Mutating an antibody Fv against a bacterial HEPN domain-containing protein

The target, a bacterial HEPN domain-containing protein (residues named without a prefix): MIEPLGYLDFAKEILDSIPITEIKIRTAVNRAYYAVYLYAADKYSQAKGNDPSIEAIIRSHARFIKELKLEASQPLQTLGNQLNDLKQDREKADYEYRANVSKNSAQKSYFQALHIKQTVDTAFSSFIG

The starting Fv (heavy chain H: and light chain L:, each numbered sequentially): VH: EVKLQESGGGLVQPGGSLKLSCATSGFTFDPSLMYWVRQTPEKRLEWVAYILSNGNYKYYPDTVKGRFTISRDNAKNTLYLQMSRLKSEDTAMYYCARPTVSDDSTYWGQGTTVTVSS VL: DIVLTQSPSSLSASLGDTITITCHASQNIRNWLSWYQQKPGNIPKLLIYKASTLQTGVPSRFSGSGSGTGFTLTISSLQPEDIATYYCQQDRDLFYTFGGGTKLEIK

Computed backbone of the complex, before any changes:
């Protein structure tokens, strides 16, 4: 059993490694995205009482993000937009092998993931009260 | 070489306002993560705001939320902190900082002093 | 927030002594802990990052250890220039937090 945020720690380790390679850079973006996606999905499920119907929603990244954007809560709408931004970075890193993904852009993606973690903590602290 | 220089500190009465600036050079400012951090007279170190990218990702602790606004001008490589409704507990040396993942170093400015005194 | 509890808050030791400073994290922060030295009138200077990795140019008499929630800074063969306040800092979260500091004096 692992915790989702362990992948975020690993993304940091990859980006701090020597020698840095573009494969490592792209891998770090991927790991950072999945870390905070899974973290957000877990907190969302808990906030909805771990209702089994939520499993279908969080299984699809696009659907989960869409549901967040439709929430009445401004922090949840913000979370949806932030996850969508990082999902686009992850898709570039995963699928666009002819593009360049720089260390600077991956460092930005990693810091975006840390920011998303803060958004999750804020959005669900009052919701789970 | 990375350089960070704060300015705009001073003496202000409670309820007053100040705007701090941080001029930067020697690194790619956009999309760097930037922080304001303060050191109180009791020597406590506290992060008080951060901003990422073109300003879409900002965060403030509850102690300053609603009173402080972090912003950046990427064309001028300059970070700002607008402080309003200042309280005596906001008295501190204010630093701008730029963390990196590689080499695990945070770059600090020399600081600017804000004193809130009645 | 991740709370870092640093002890002792102050310490007095003799030249040549070995001292230790501890930092306890309220949550598991793996090895994402740094130690800073702040001499009077100066900004904080990084000594150690990732719990045990010595920053370039820092004397080998400084060492760090620990992981998870418990961390230690050790300074051996104390020198006069080691008069400073020492801080631990975590960067596992984006909202970085610091220990309360340990003021070191040399008698």
């Amino acid at each position: 059993m692992i915790e989702p945020l362990g992948y975020l720690d690993f993304a940091k380790e990859i980006l701090d490694s020597i020698p840095i390679t573009e494969i490592k850079i792209r891998t770090a973006v991927n790991r950072a995205y999945y870390a905070v996606y899974l973290y957000a999905a877990d907190k969302y499920s808990q906030a909805k009482g771990n209702d089994p119907s939520i499993e279908a929603i969080i299984r699809s990244h696009a659907r989960f993000i869409k549901e967040l954007k439709l929430e009445a809560s401004q922090p949840l709408q913000t979370l949806g937009n932030q996850l969508n931004d990082l999902k686009q970075d992850r898709e570039k890193a995963d699928y666009e092998y002819r593009a360049n993904v720089s260390k600077n852009s991956a460092q930005k993606s990693y810091f975006q993931a840390l920011h998303i973690k803060q958004t999750v903590d804020t959005a669900f602290s009052s919701f789970i009260g | 070489e990375v350089k960070l220089q704060e300015s705009g500190g001073g003496l202000v009465q409670p309820g007053g306002s100040l705007k701090l600036s941080c001029a930067t050079s020697g690194f790619t400012f956009d999309p760097s993560l930037m922080y304001w951090v303060r050191q109180t007279p009791e020597k406590r170190l506290e992060w008080v705001a951060y901003i990422l990218s073109n300003g879409n990702y900002k965060y403030y602790p509850d102690t300053v939320k609603g009173r402080f606004t972090i912003s950046r001008d990427n064309a001028k490589n300059t970070l700002y902190l607008q402080m309003s409704r200042l309280k005596s507990e906001d008295t501190a040396m204010y630093y701008c900082a730029r963390p990196t993942v590689s080499d695990d170093s945070t770059y600090w400015g020399q600081g600017t002093t804000v004193t809130v005194s009645s | 927030d991740i709370v870092l509890t640093q002890s002792p808050s102050s310490l007095s030791a003799s030249l040549g002594d070995t001292i230790t400073i501890t930092c306890h994290a309220s949550q598991n922060i793996r090895n994402w802990l740094s130690w800073y030295q702040q001499k009077p009138g100066n900004i904080p200077k990084l000594l150690i990052y990732k719990a045990s990795t010595l920053q370039t140019g820092v004397p080998s008499r400084f060492s760090g250890s620990g992981s998870g929630t418990g961390f230690t800074l050790t300074i051996s063969s104390l020198q006069p220039e080691d008069i400073a306040t020492y801080y631990c800092q975590q960067d596992r979260d984006l909202f970085y937090t610091f220990g309360g500091g340990t003021k070191l004096e040399i008698k």

All structures and changes in binding described here were computed, and none was measured.

Step 1. The mutation H:Ser102→Arg was made in CDR-H3 of the starting design, which served as the reference. The serine only grazed Leu15, Asp16 and Lys103 of the target. The change was predicted to be severely damaging. The variant could not be placed reliably on the target, so the arginine's contacts were unknown. Although Asp16 offered an opposite charge, so long a side chain may have lacked room, or may have been repelled by Lys103.

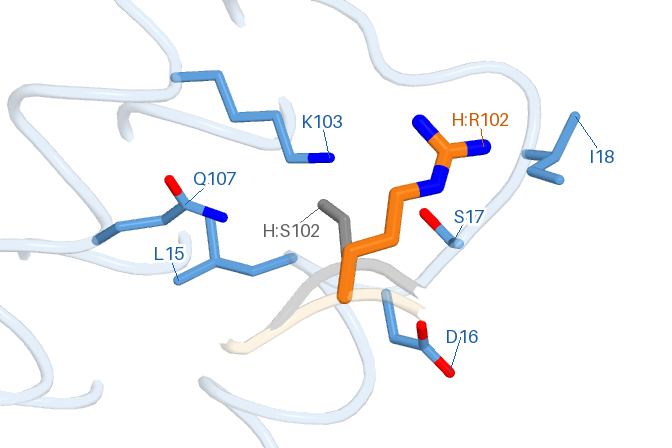
H:Ser102→Arg, with the old side chain in gray, the new one in orange and target residues, including Leu15, Asp16 and Lys103, in blue. In every panel, a dashed line is a polar contact in that particular model; only those that persist from model to model count as bonds in the text.

Step 2. The neighbouring CDR-H3 position received H:Val101→Asp. The valine packed against Lys12, Leu15, Gln107, Tyr110 and Phe111, and its backbone formed a hydrogen bond with Gln107. The modelled interaction became far weaker, and the reference was kept. No dependable binding mode emerged. A carboxylate pressed against leucine and aromatic rings must shed its water with little in return, and this probably outweighed any attraction to Lys12.

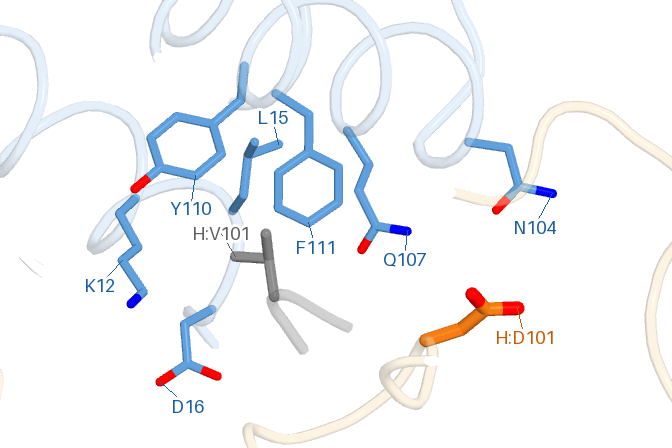
H:Val101→Asp, superimposed on the reference pose, among target residues including Lys12, Leu15, Gln107, Tyr110 and Phe111.

Step 3. In CDR-L3, L:Arg92→Gln replaced a residue that formed a salt bridge with Asp9. This mutation was predicted to be strongly deleterious and was discarded. The position of the variant on the target was uncertain. Glutamine can donate hydrogen bonds but carries no charge, so loss of the ion pair was the likely cause.

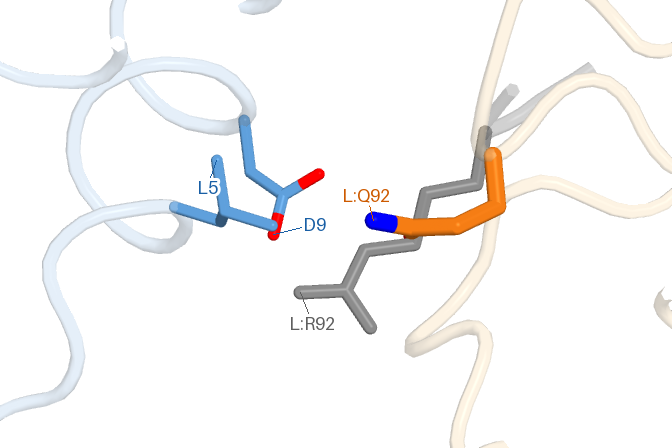
L:Arg92→Gln, superimposed on the reference pose, with target residues Leu5 and Asp9.

Step 4. The mutation H:Pro31→Val altered CDR-H1, where the proline rested against Lys108. It was predicted to impair binding greatly, and proline was retained. No trustworthy complex was obtained. Valine is similar in size and also nonpolar, so the contact alone hardly explained the result. The proline ring restricts the backbone, however, and may have held the loop in a shape that suited the target.

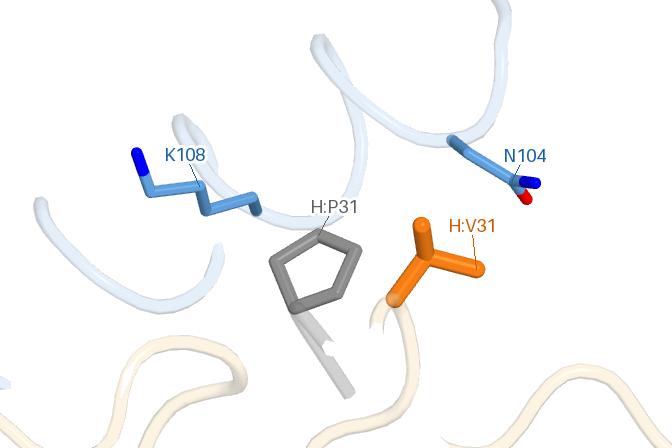
H:Pro31→Val, superimposed on the reference pose, with target residues Asn104 and Lys108.

Step 5. H:Leu52→Ala shortened a CDR-H2 side chain that lay against Phe111 and Gln112. The predicted effect was highly damaging, and the reference stood. The variant had no well-defined orientation on the target. A methyl group probably could not reach the surface that leucine had covered, which would have sacrificed hydrophobic contact with the Phe111 ring.

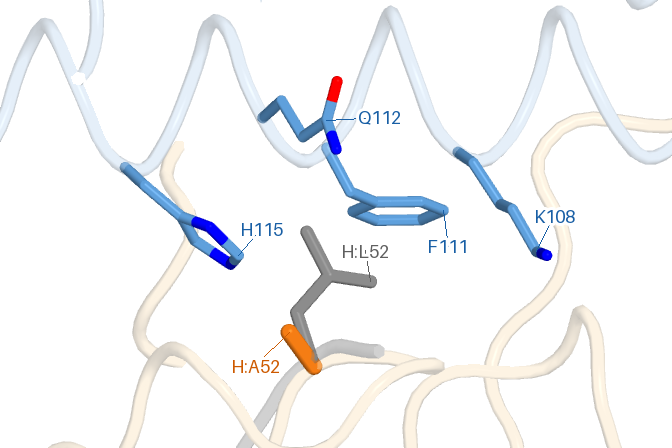
H:Leu52→Ala, with target residues Lys108, Phe111, Gln112 and His115.

Step 6. In CDR-H3, H:Thr100→Ile changed a residue that made only glancing contact with Gln107 and Phe111. The modelled interaction weakened sharply, so the mutation was dropped. The resulting complex was too uncertain to interpret, and the threonine's marginal contacts did not account for so large a loss. Its hydroxyl group or smaller size may have helped the loop to position the adjacent H:Val101.

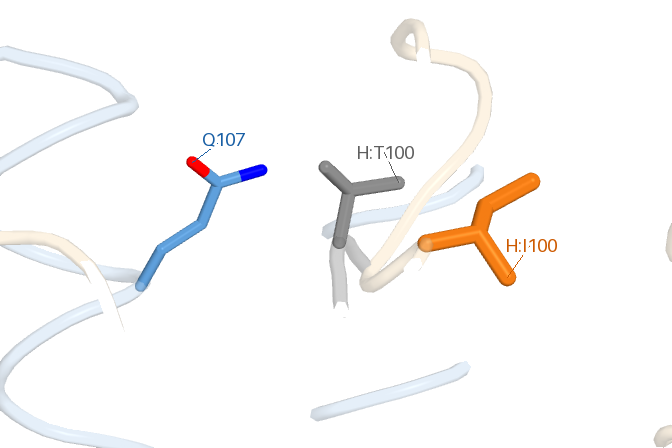
H:Thr100→Ile, with target residue Gln107.

Step 7. L:Arg92→Asn placed a short amide at the CDR-L3 position whose arginine paired with Asp9. It was predicted to be very deleterious, and the reference was unchanged. Again the Fv could not be docked with any certainty. Asparagine lacks both the charge and the reach of arginine. Together with step 3, this suggested that a neutral hydrogen-bond donor was an inadequate partner for Asp9.

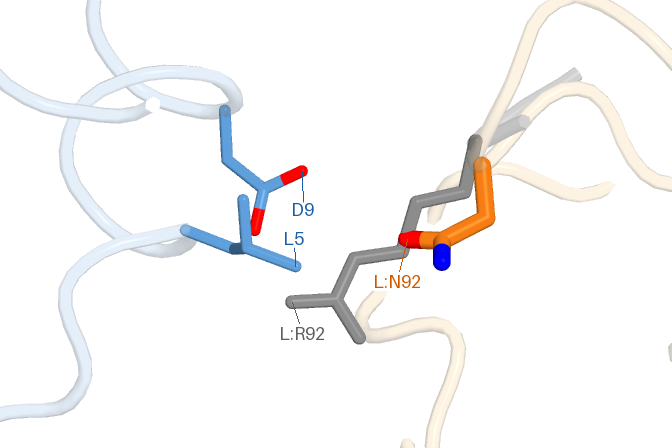
L:Arg92→Asn, superimposed on the reference pose, with target residues Leu5 and Asp9.

Step 8. L:Arg92→Lys exchanged the same partner of Asp9 for another basic residue. The mutation was predicted to be tolerated, but it offered no clear gain and was not carried forward. Lysine preserved the salt bridge, while L:Trp32 lost its packing against Glu13. The contrast with the two amides implied that the position needed a positive charge on a long side chain, and that the guanidinium group itself was dispensable.

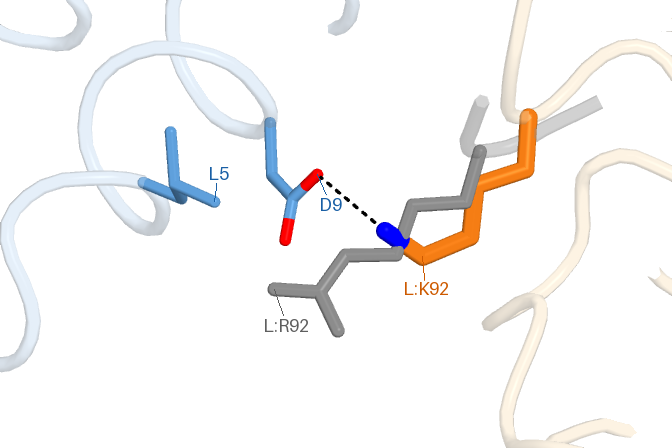
L:Arg92→Lys, with target residues Leu5 and Asp9.

Step 9. H:Leu52→His introduced an imidazole ring where the CDR-H2 leucine met Phe111 and Gln112. Binding was predicted to be badly impaired, and leucine stayed. No reliable arrangement of the two proteins was found. Histidine restores much of the volume that alanine lacks, but it is flat and polar. Bulk alone therefore seemed insufficient on this partly hydrophobic surface.

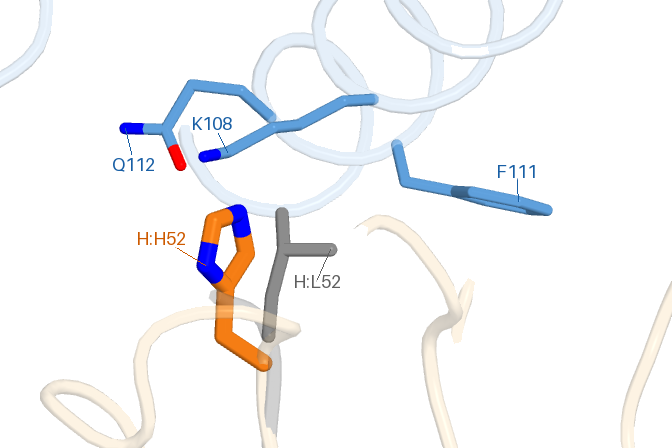
H:Leu52→His, with target residues Lys108, Phe111 and Gln112.

Step 10. The mutation L:Phe95→Leu changed a CDR-L3 residue that packed against Gln118. It was predicted to be beneficial, and the variant became the new reference. Leucine packed against the same glutamine, so the contacts did not reveal the source of the gain. The aromatic ring was apparently unnecessary, and a smaller, more adaptable nonpolar side chain may have fitted more easily against the target helix.

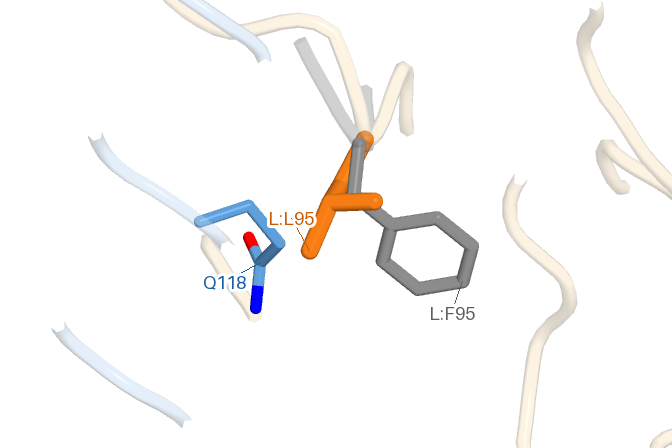
L:Phe95→Leu, with target residue Gln118.

Step 11. With L:Leu95 in place, H:Leu52→Trp enlarged the CDR-H2 side chain that contacted Phe111 and Gln112. The modelled interaction was much weaker than that of the reference, and the mutation was rejected. The variant's placement was unresolved, but the indole may have been too large for the space. Since smaller, more polar and larger replacements had all fared poorly, the site appeared to select for both the size and the aliphatic character of leucine.

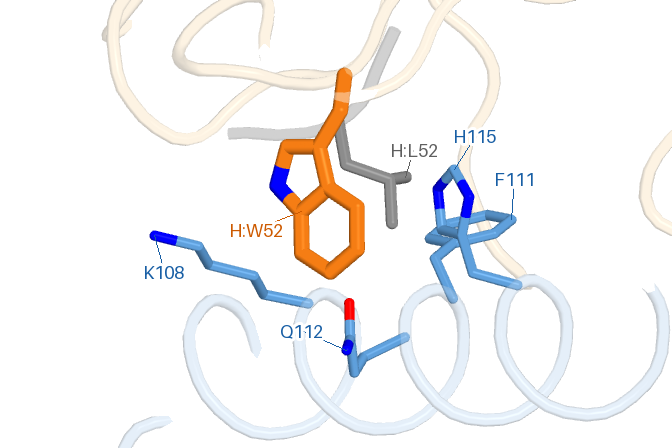
H:Leu52→Trp, with target residues Lys108, Phe111, Gln112 and His115.

Step 12. H:Asn56→Lys added a positive charge to CDR-H2, at a position that had no persistent contact with the target. The change was predicted to be deleterious, though less so than the earlier losses, and was not kept. The lysine formed no lasting contact either, even with the nearby Asp85, while H:Leu52 gained packing against His115. These contacts did not explain the decline. An indirect effect on the loop, which also carries H:Tyr57, was possible.

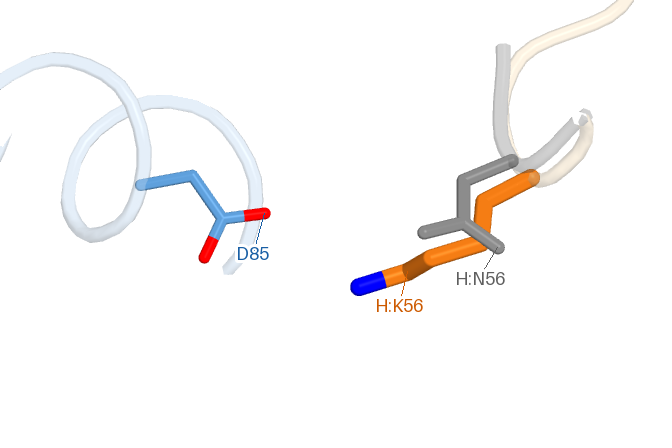
H:Asn56→Lys, with target residue Asp85.

Step 13. H:Val101→Ile added a carbon to the CDR-H3 residue lodged among Lys12, Leu15, Gln107, Tyr110 and Phe111. The mutation was predicted to be neutral, and the reference kept its valine. Isoleucine maintained the backbone hydrogen bond to Gln107 and most of the packing, but touched Asp16 instead of Lys12. Set beside the aspartate of step 2, this suggested that the site required a nonpolar side chain and could accept a little more volume without rewarding it.

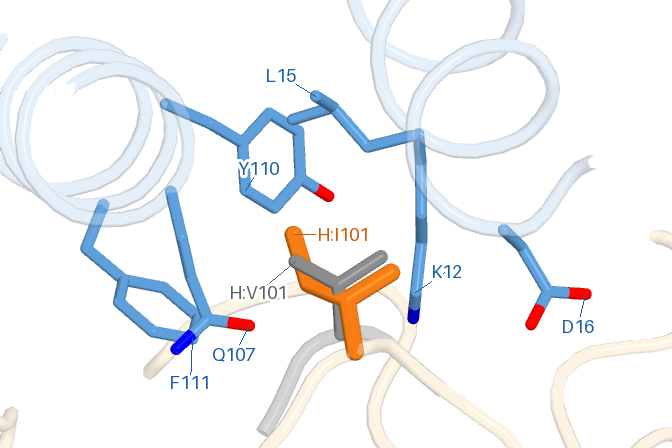
H:Val101→Ile, with target residues Lys12, Leu15, Asp16, Gln107, Tyr110 and Phe111.

Step 14. In CDR-L1, L:Trp32→Tyr replaced an indole that, in the reference, packed against Lys12 and Glu13. The mutation was predicted to be advantageous and was adopted. Tyrosine still packed against Lys12, gave up Glu13 and formed a hydrogen bond with Asp9, as tryptophan had done in the starting design but no longer did in the reference. Elsewhere, H:Thr28 gained a hydrogen bond to Asn104 and the backbone of H:Val101 gained one to Lys12, whereas L:Asp91 lost its salt bridge and backbone hydrogen bond with Lys12. The phenol probably suited the site by offering a ring to the lysine's aliphatic stem and a hydroxyl to the carboxylate, although the wider rearrangement may also have contributed.

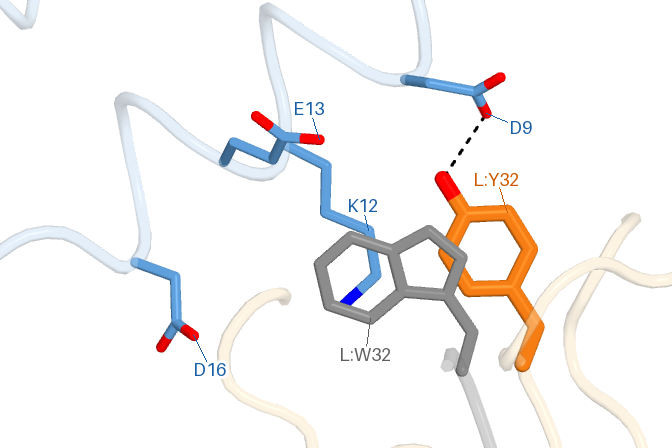
L:Trp32→Tyr, with target residues Asp9, Lys12, Glu13 and Asp16.

The best design combined L:Phe95→Leu and L:Trp32→Tyr. It was predicted to bind far better than the starting Fv, and its interface was modelled with confidence.

Its sequence was: VH: EVKLQESGGGLVQPGGSLKLSCATSGFTFDPSLMYWVRQTPEKRLEWVAYILSNGNYKYYPDTVKGRFTISRDNAKNTLYLQMSRLKSEDTAMYYCARPTVSDDSTYWGQGTTVTVSS VL: DIVLTQSPSSLSASLGDTITITCHASQNIRNYLSWYQQKPGNIPKLLIYKASTLQTGVPSRFSGSGSGTGFTLTISSLQPEDIATYYCQQDRDLLYTFGGGTKLEIK

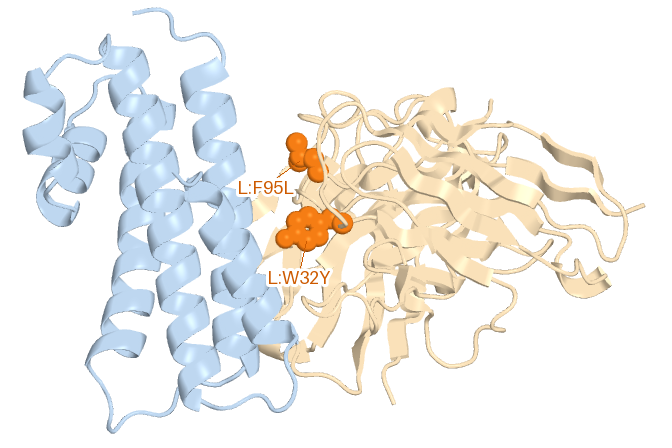
The whole final complex, with the target in pale blue, the Fv in pale orange and the side chains that differ from the start as orange spheres.

On this helical face of the target, the predictions favored a closely fitted nonpolar centre bordered by complementary charges. The patch formed by Leu15, Tyr110 and Phe111 called for valine or isoleucine at H:101, with a backbone hydrogen bond to Gln107. Phe111 and Gln112 were best met by leucine at H:52, and Gln118 by leucine rather than phenylalanine at L:95. At the acidic edge, Asp9 called for arginine or lysine at L:92, and tyrosine was preferred to tryptophan at L:32, where it engaged both Asp9 and Lys12.

Other contacts in the final model were not tested by mutation. These included salt bridges from L:Arg30 to Asp9, L:Lys50 to Asp16 and H:Asp103 to Lys12. H:Tyr50 and H:Tyr57 packed against His115 and formed hydrogen bonds with His115 and Asp85, respectively, while H:Leu33 covered Phe111 and L:Leu94 lay against Leu114 and His115.

The predictions argued against an acidic residue at H:101, a neutral amide at L:92, and a much smaller, more polar or much larger side chain at H:52. They also favored keeping H:Pro31, H:Asn56, H:Thr100 and H:Ser102, each on the evidence of a single replacement. At the last three, sparse contact with the target did not make room for a bulkier or positively charged side chain.